The starting design was an antibody Fv modelled against the helices of a DUF465 domain-containing protein from Pseudomonadota. All structures and effects on binding are a prediction model's presumably reasonable estimates, not measurements.

Target: MSDETFDEVTSLRTRLEELRSEHRDLDEAIARLSQAPGDDELMLRRLKKRKLALKDRIAAIEHLLTPDERA

Starting design: VH: QVQLVQSGAEVKKPGASVKVSCKASGYTSTGLIINWVRQATGQGLEWMGWMFLDFDLTGYAQKFQGRVTMTRNTSISTAYMELSSLRSEDTAVYYCARLKFYPSKPGDYSMDVWGQGTTVTVSS VL: QSVLTQPPSVSAAPGQKVTISCSGSSSNIGRFAVYWYQQLPGTAPKLLIYSNNKRPSGIPDRFSGSKSGTSATLGITGLQTGDEADYYCGTRDSSLVGRVVFGGGTKLTVL

Predicted structure:
Amino acid sequence: MSDETFDEVTSLRTRLEELRSEHRDLDEAIARLSQAPGDDELMLRRLKKRKLALKDRIAAIEHLLTPDERA
Amino acid sequence: QVQLVQSGAEVKKPGASVKVSCKASGYTSTGLIINWVRQATGQGLEWMGWMFLDFDLTGYAQKFQGRVTMTRNTSISTAYMELSSLRSEDTAVYYCARLKFYPSKPGDYSMDVWGQGTTVTVSS
Amino acid sequence: QSVLTQPPSVSAAPGQKVTISCSGSSSNIGRFAVYWYQQLPGTAPKLLIYSNNKRPSGIPDRFSGSKSGTSATLGITGLQTGDEADYYCGTRDSSLVGRVVFGGGTKLTVL
Repeated sequence: MSDETFDEVTSLRTRLEELRSEHRDLDEAIARLSQAPGDDELMLRRLKKRKLALKDRIAAIEHLLTPDERA
Repeated sequence: QVQLVQSGAEVKKPGASVKVSCKASGYTSTGLIINWVRQATGQGLEWMGWMFLDFDLTGYAQKFQGRVTMTRNTSISTAYMELSSLRSEDTAVYYCARLKFYPSKPGDYSMDVWGQGTTVTVSS
Repeated sequence: QSVLTQPPSVSAAPGQKVTISCSGSSSNIGRFAVYWYQQLPGTAPKLLIYSNNKRPSGIPDRFSGSKSGTSATLGITGLQTGDEADYYCGTRDSSLVGRVVFGGGTKLTVL
């Protein structure tokens, strides 16, 4: 009855946390790469683009879950 | 100038499948959510589900669970909706539509851009 | 049966005003913003009102929306023959993540 809704919410929350973790890892990688003299501009640009895409996906999933995430 | 352009009309027999395409243009596809909505002749709008255009995450209406599959080809910004085991009551115009989020309220969204529709006729 | 209830039809003369009601429940209109679609004959739906009472660019201010409790209303003033269309309310429903529910539609006849 509501089992399908519960399973879907749990799956989306799990996916959301995976994306948030990846976003944090990219933040750290970008920070480290930006400190090196003669930065690899191609690599840095690629990482920043991926970070932006993750941010958009995270925001969209958060909108789908709201207000179902309210405690 | 976001546009959604759908594939052409289809005529199918009962028991067959149909796959409707929806190409997004004029848009950066990251985080884009496409909804599929159908409308039988002289009837109202019926929501079928949502999908992301740029990665594999979907949600289907319970009525269509098991018969609908939504897929994508991200490299050409194209969403697909496949409906199997067709019946005469599946005769309808099928629309894709972009989901737009509004930042003024959490969880506020609507379908602001619609494809032109794809007529699917199921007859013997 | 649509989840949201609308009158099947309304009519008025050119220049007059009409309202179209949309009745829902605490699981939809009572929790989420309402939007309205105009569907001219033979065309796809077009977003007319979002966030209860806001108009997209290009929609004239004679179209208005409001919401109270579990009901919403579309108002149209200065009716024109080009306003003849089907009008649908829509919103989210809390029964399923990402679920959208619609009204059954209202046919507006001008004249």

Numbering is sequential along each chain. Binder residues are marked heavy or light, and unmarked residues belong to the target. Heavy I33, heavy W50, heavy F52 and light V97 covered a hydrophobic patch around L64. Beside it, heavy D54 formed a salt bridge with R57, and light R92 hydrogen-bonded to the target backbone.

Trial 1 made heavy F52L in CDR-H2, where phenylalanine lay against A60, I61 and L64. Relative to the parent sequence, predicted affinity was lowered. No reliable pose emerged; the smaller leucine may have fitted poorly among these particular neighbours.

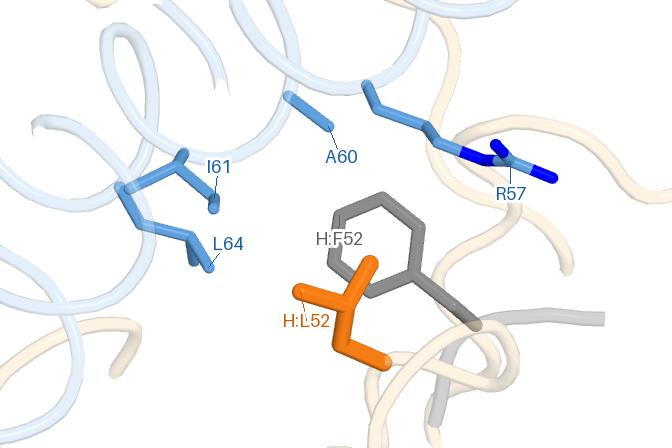
Heavy F52L is shown with R57, A60, I61 and L64, with the old side chain gray, the new one orange and target residues blue. In every panel, a dashed line is a polar contact in that particular model; a bond that most other predictions lack is treated as absent in the text.

Trial 2 made heavy L99F in CDR-H3, where leucine grazed L64. Introducing it kept predicted affinity about level, and it was not retained. Heavy Y109 gained contact with L64, but the new ring remained peripheral and probably buried little extra surface.

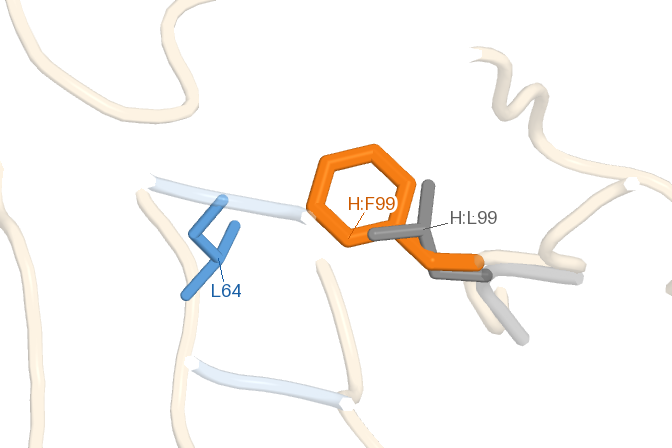
Heavy L99F is shown with L64.

Trial 3 made heavy I33V, shortening a CDR-H1 side chain that rested on L64. Predicted affinity increased, and the edit entered the parent sequence. Valine only brushed A60, while heavy F55 reached I61, heavy Y109 reached L64 and heavy L57 left L12. Removing one carbon may have let neighbouring aromatic rings settle closer.

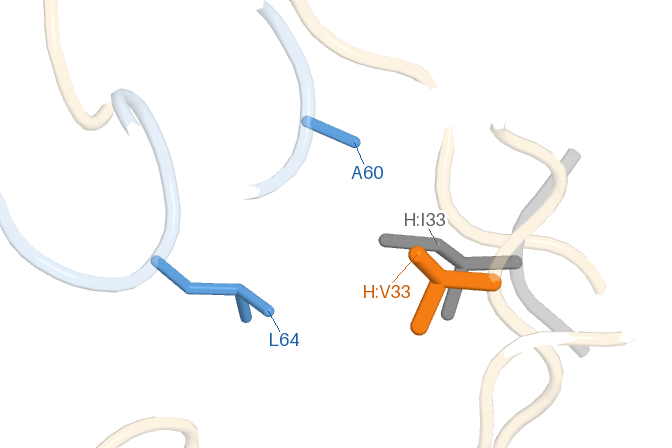
Heavy I33V is shown with A60 and L64.

Trial 4 combined heavy G31A with light N52D. The glycine skirted D56, R57 and A60, and the asparagine had no consistent contact. The model indicated a weakened interface. Alanine pressed against D56 and R57, while aspartate stayed clear. The heavy T30 hydrogen bond to D56 and the heavy D54 salt bridge disappeared, suggesting crowding by the added methyl group, although neither edit was tested alone.

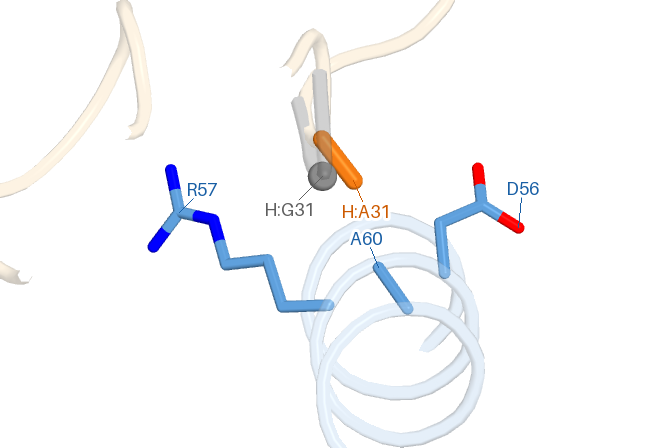
Heavy G31A is shown with D56, R57 and A60.

Trial 5 paired heavy T30I with light G98I. The threonine touched A53 and hydrogen-bonded to D56, and the CDR-L3 glycine grazed L64. Under these edits, predicted binding was far worse. No dependable pose was obtained. Isoleucine lacks threonine's hydroxyl and is much bulkier than glycine, so a lost bond, crowding or both could have been responsible.

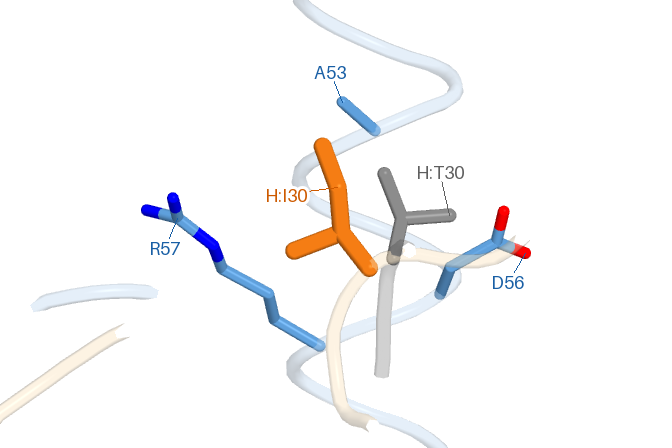
Heavy T30I is shown with A53, D56 and R57.

Trial 6 repeated heavy F52L, now alongside heavy V33, replacing the ring that lay on A60, I61 and L64. The predicted interface was about equal to that of the parent sequence, which was kept. Leucine held only I61, while heavy T30 and heavy D54 gained packing against R57, and heavy F55 moved from I61 to L19. The contrast with trial 1 suggested that heavy V33 made the ring dispensable.

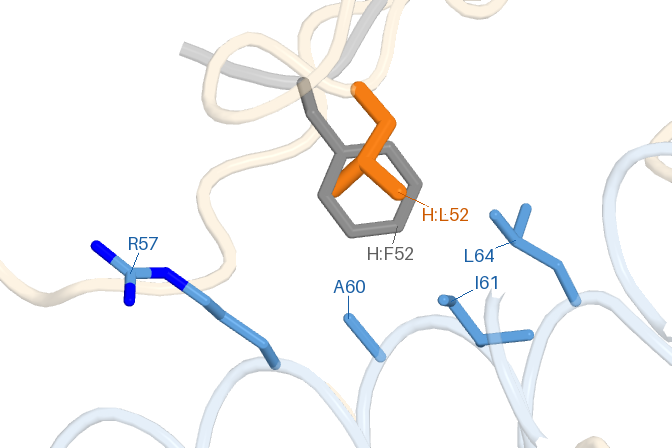
Heavy F52L is shown with R57, A60, I61 and L64.

Trial 7 combined heavy F55W with light F32R. The heavy-chain ring contacted R57 and I61, and the light-chain ring sat on P67. Relative to the parent sequence, predicted affinity was greatly lowered. The binder could not be placed reliably. Tryptophan may have been too large, or arginine a poor substitute for a flat ring against proline.

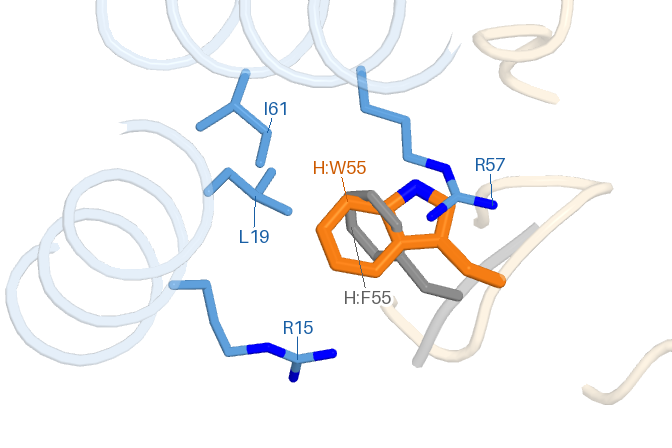
Heavy F55W is shown with R15, L19, R57 and I61.

Trial 8 made light R92Q/S95R in CDR-L3. The original arginine hydrogen-bonded to the backbone of H63, L64 and T66, and the serine brushed T5. Introducing the pair lowered predicted affinity. Glutamine made no lasting contact, while light R95 formed a backbone hydrogen bond with T5. That bond probably could not replace a long side chain donating to several carbonyls at the end of the helix.

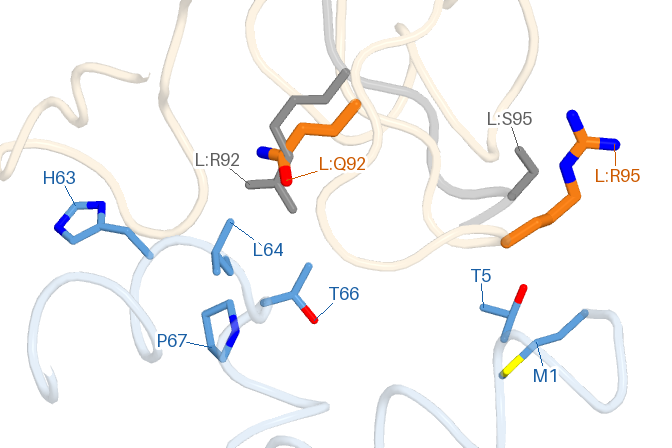
Light R92Q/S95R is shown with T5, H63, L64 and T66.

Trial 9 made heavy F101Y/P106S in CDR-H3, where phenylalanine covered A60 and H63, and proline lightly touched H63 and T66. Computed affinity decreased from that of the parent sequence. Tyrosine kept the same partners and serine grazed P67, but the heavy T30 bond to D56, the heavy D54 salt bridge and a heavy G107 backbone bond to H63 were lost. The local contacts did not explain these wider losses.

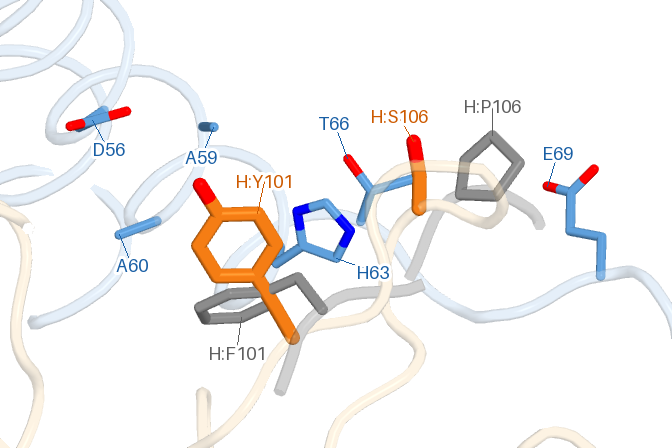
Heavy F101Y/P106S is shown with A60, H63 and T66.

Trial 10 paired heavy P103Q with light R92S. The proline skimmed H63, and the arginine bonded to the backbone of H63, L64 and T66. According to the model, the interface weakened. Neither replacement engaged the target steadily. As in trial 8, loss of the arginine's hydrogen bonds was a plausible cause, though it was not isolated.

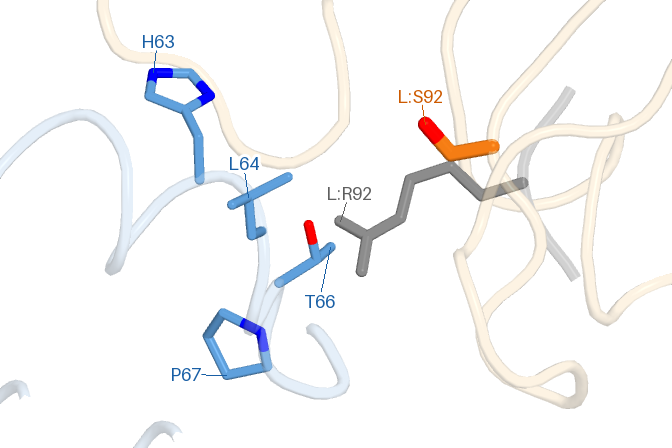
Light R92S is shown with H63, L64, T66 and P67.

Trial 11 made light R92S/V97N, replacing the same arginine and a valine nestled against V9, L12 and L64. Under this pair, predicted binding was far worse. No credible pose remained. Placing a polar amide on a hydrophobic patch may have compounded the loss of the backbone bonds.

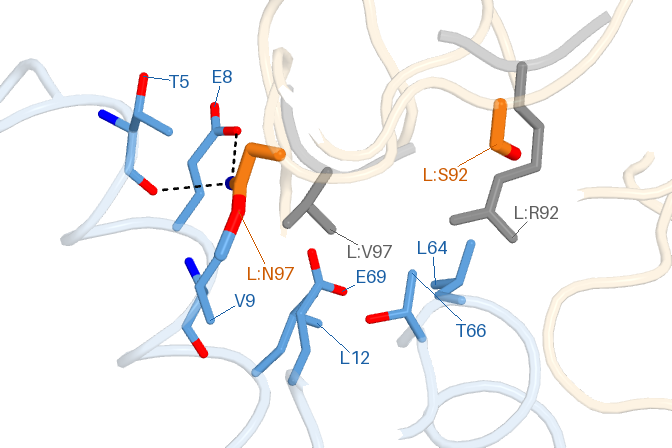
Light R92S/V97N is shown with V9, L12, L64 and T66.

Trial 12 combined heavy L99F with light G98V, at two positions that only grazed L64. The predicted interface was better than that of the parent sequence, and both edits were carried forward. Both new side chains packed against L64, as did heavy V33, while heavy Y109 withdrew. Light V98 also formed a backbone-to-backbone hydrogen bond with L64. Because heavy L99F had been neutral in the starting design, the gain probably came from the valine or from the two enclosing L64 together.

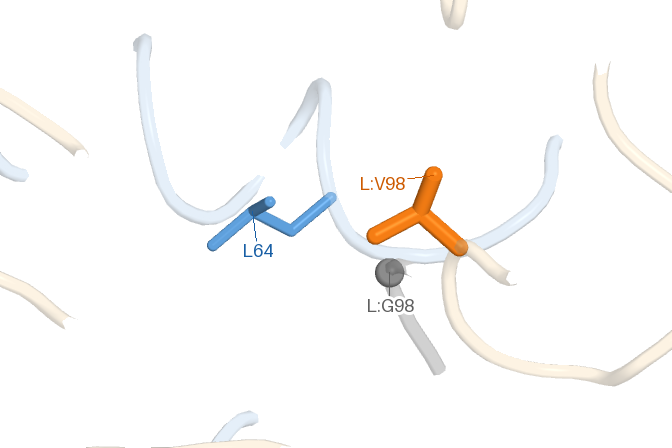
Light G98V is shown with L64.

Trial 13 paired heavy Y102P with light V97I. The tyrosine's backbone hydrogen-bonded to H63, and the valine contacted E8, V9 and L12. Predicted affinity decreased. Isoleucine kept those partners, but proline made no stable contact and heavy F101 left H63. Proline lacks an amide hydrogen and restricts loop shape, making it the likelier cause.

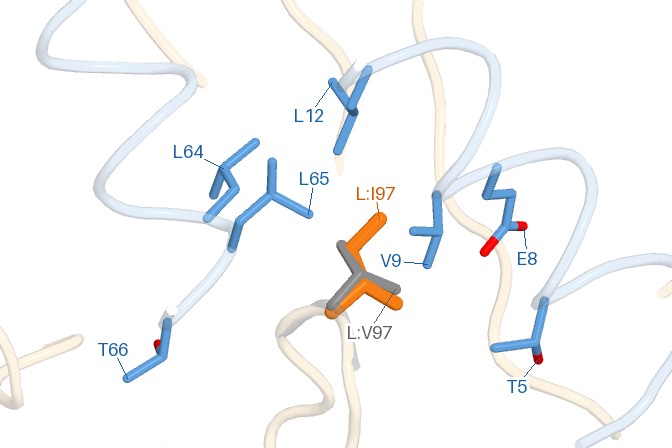
Light V97I is shown with E8, V9 and L12.

Trial 14 made heavy D54K at the aspartate that formed the salt bridge with R57. The model indicated a greatly weakened interface. It gave no reliable pose, but the charge reversal presumably turned attraction to R57 into repulsion.

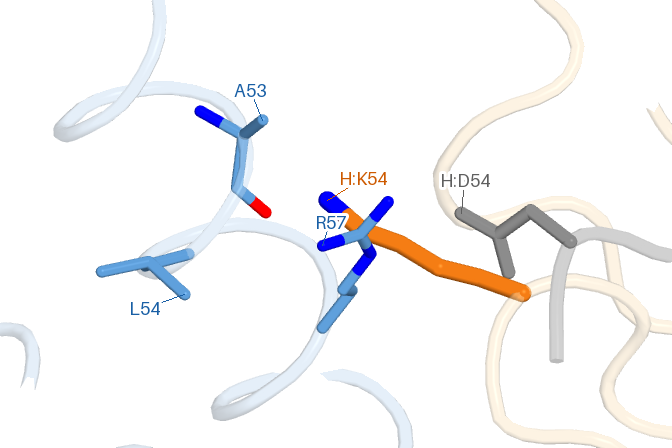
Heavy D54K, laid onto the parent sequence's pose, is shown with A53, L54 and R57.

Trial 15 made heavy F52L/P106L, where phenylalanine contacted A60, I61 and L64, and proline now rested on P67. Under these edits, predicted binding was better, and both were retained. Heavy L52 packed against I61 and L64, while heavy L106 spanned E62, H63 and P67. Since heavy F52L had never helped alone, the longer reach of heavy L106 was the likelier source, although the changed parent sequence left this uncertain.

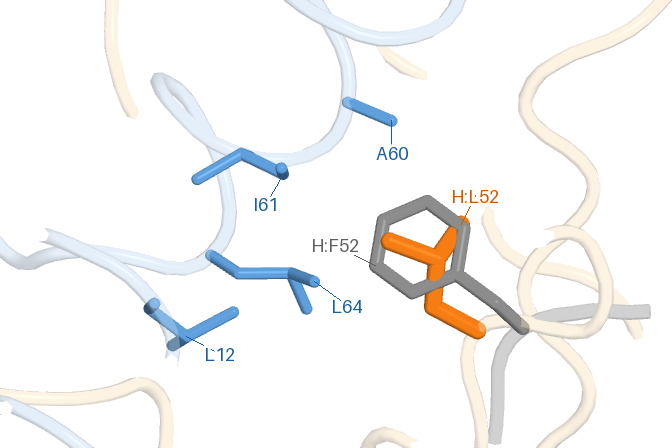
Heavy F52L is shown with L12, A60, I61 and L64.

The best design overall carried heavy I33V/F52L/L99F/P106L and light G98V. It had a confidently modelled interface and was predicted to bind far better than the starting design.

Final design: VH: QVQLVQSGAEVKKPGASVKVSCKASGYTSTGLVINWVRQATGQGLEWMGWMLLDFDLTGYAQKFQGRVTMTRNTSISTAYMELSSLRSEDTAVYYCARFKFYPSKLGDYSMDVWGQGTTVTVSS VL: QSVLTQPPSVSAAPGQKVTISCSGSSSNIGRFAVYWYQQLPGTAPKLLIYSNNKRPSGIPDRFSGSKSGTSATLGITGLQTGDEADYYCGTRDSSLVVRVVFGGGTKLTVL

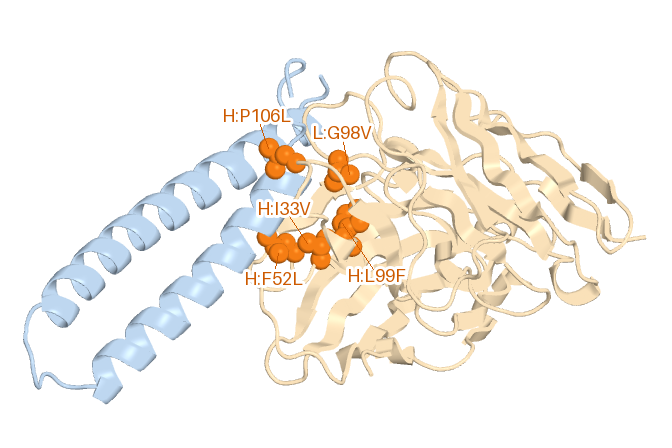
The final complex is shown with the target pale blue, the binder pale orange and side chains that differ from the start as orange spheres.

Overall, the predictions favored a hydrophobic enclosure around L64, built from aromatic heavy W50, heavy F99 and heavy F101 and aliphatic heavy V33, heavy L52 and light V98. Fit appeared to matter more than size, and leucine at heavy position 52 was tolerated only in some surroundings. Nonpolar packing extended outward through light V97 on V9 and L12, heavy F55 on L19 and R57, and heavy L106 on H63 and P67. The favored polar contacts were an acid at heavy position 54 facing R57, a hydroxyl at heavy position 30 facing D56, and an arginine at light position 92 bonding to the end of the helix. The predictions most directly disfavored a positive charge opposite R57. Less certainly, because the edits came in pairs, they also disfavored shortening light R92, making light position 97 polar, enlarging heavy G31 or heavy F55, and placing proline at heavy position 102.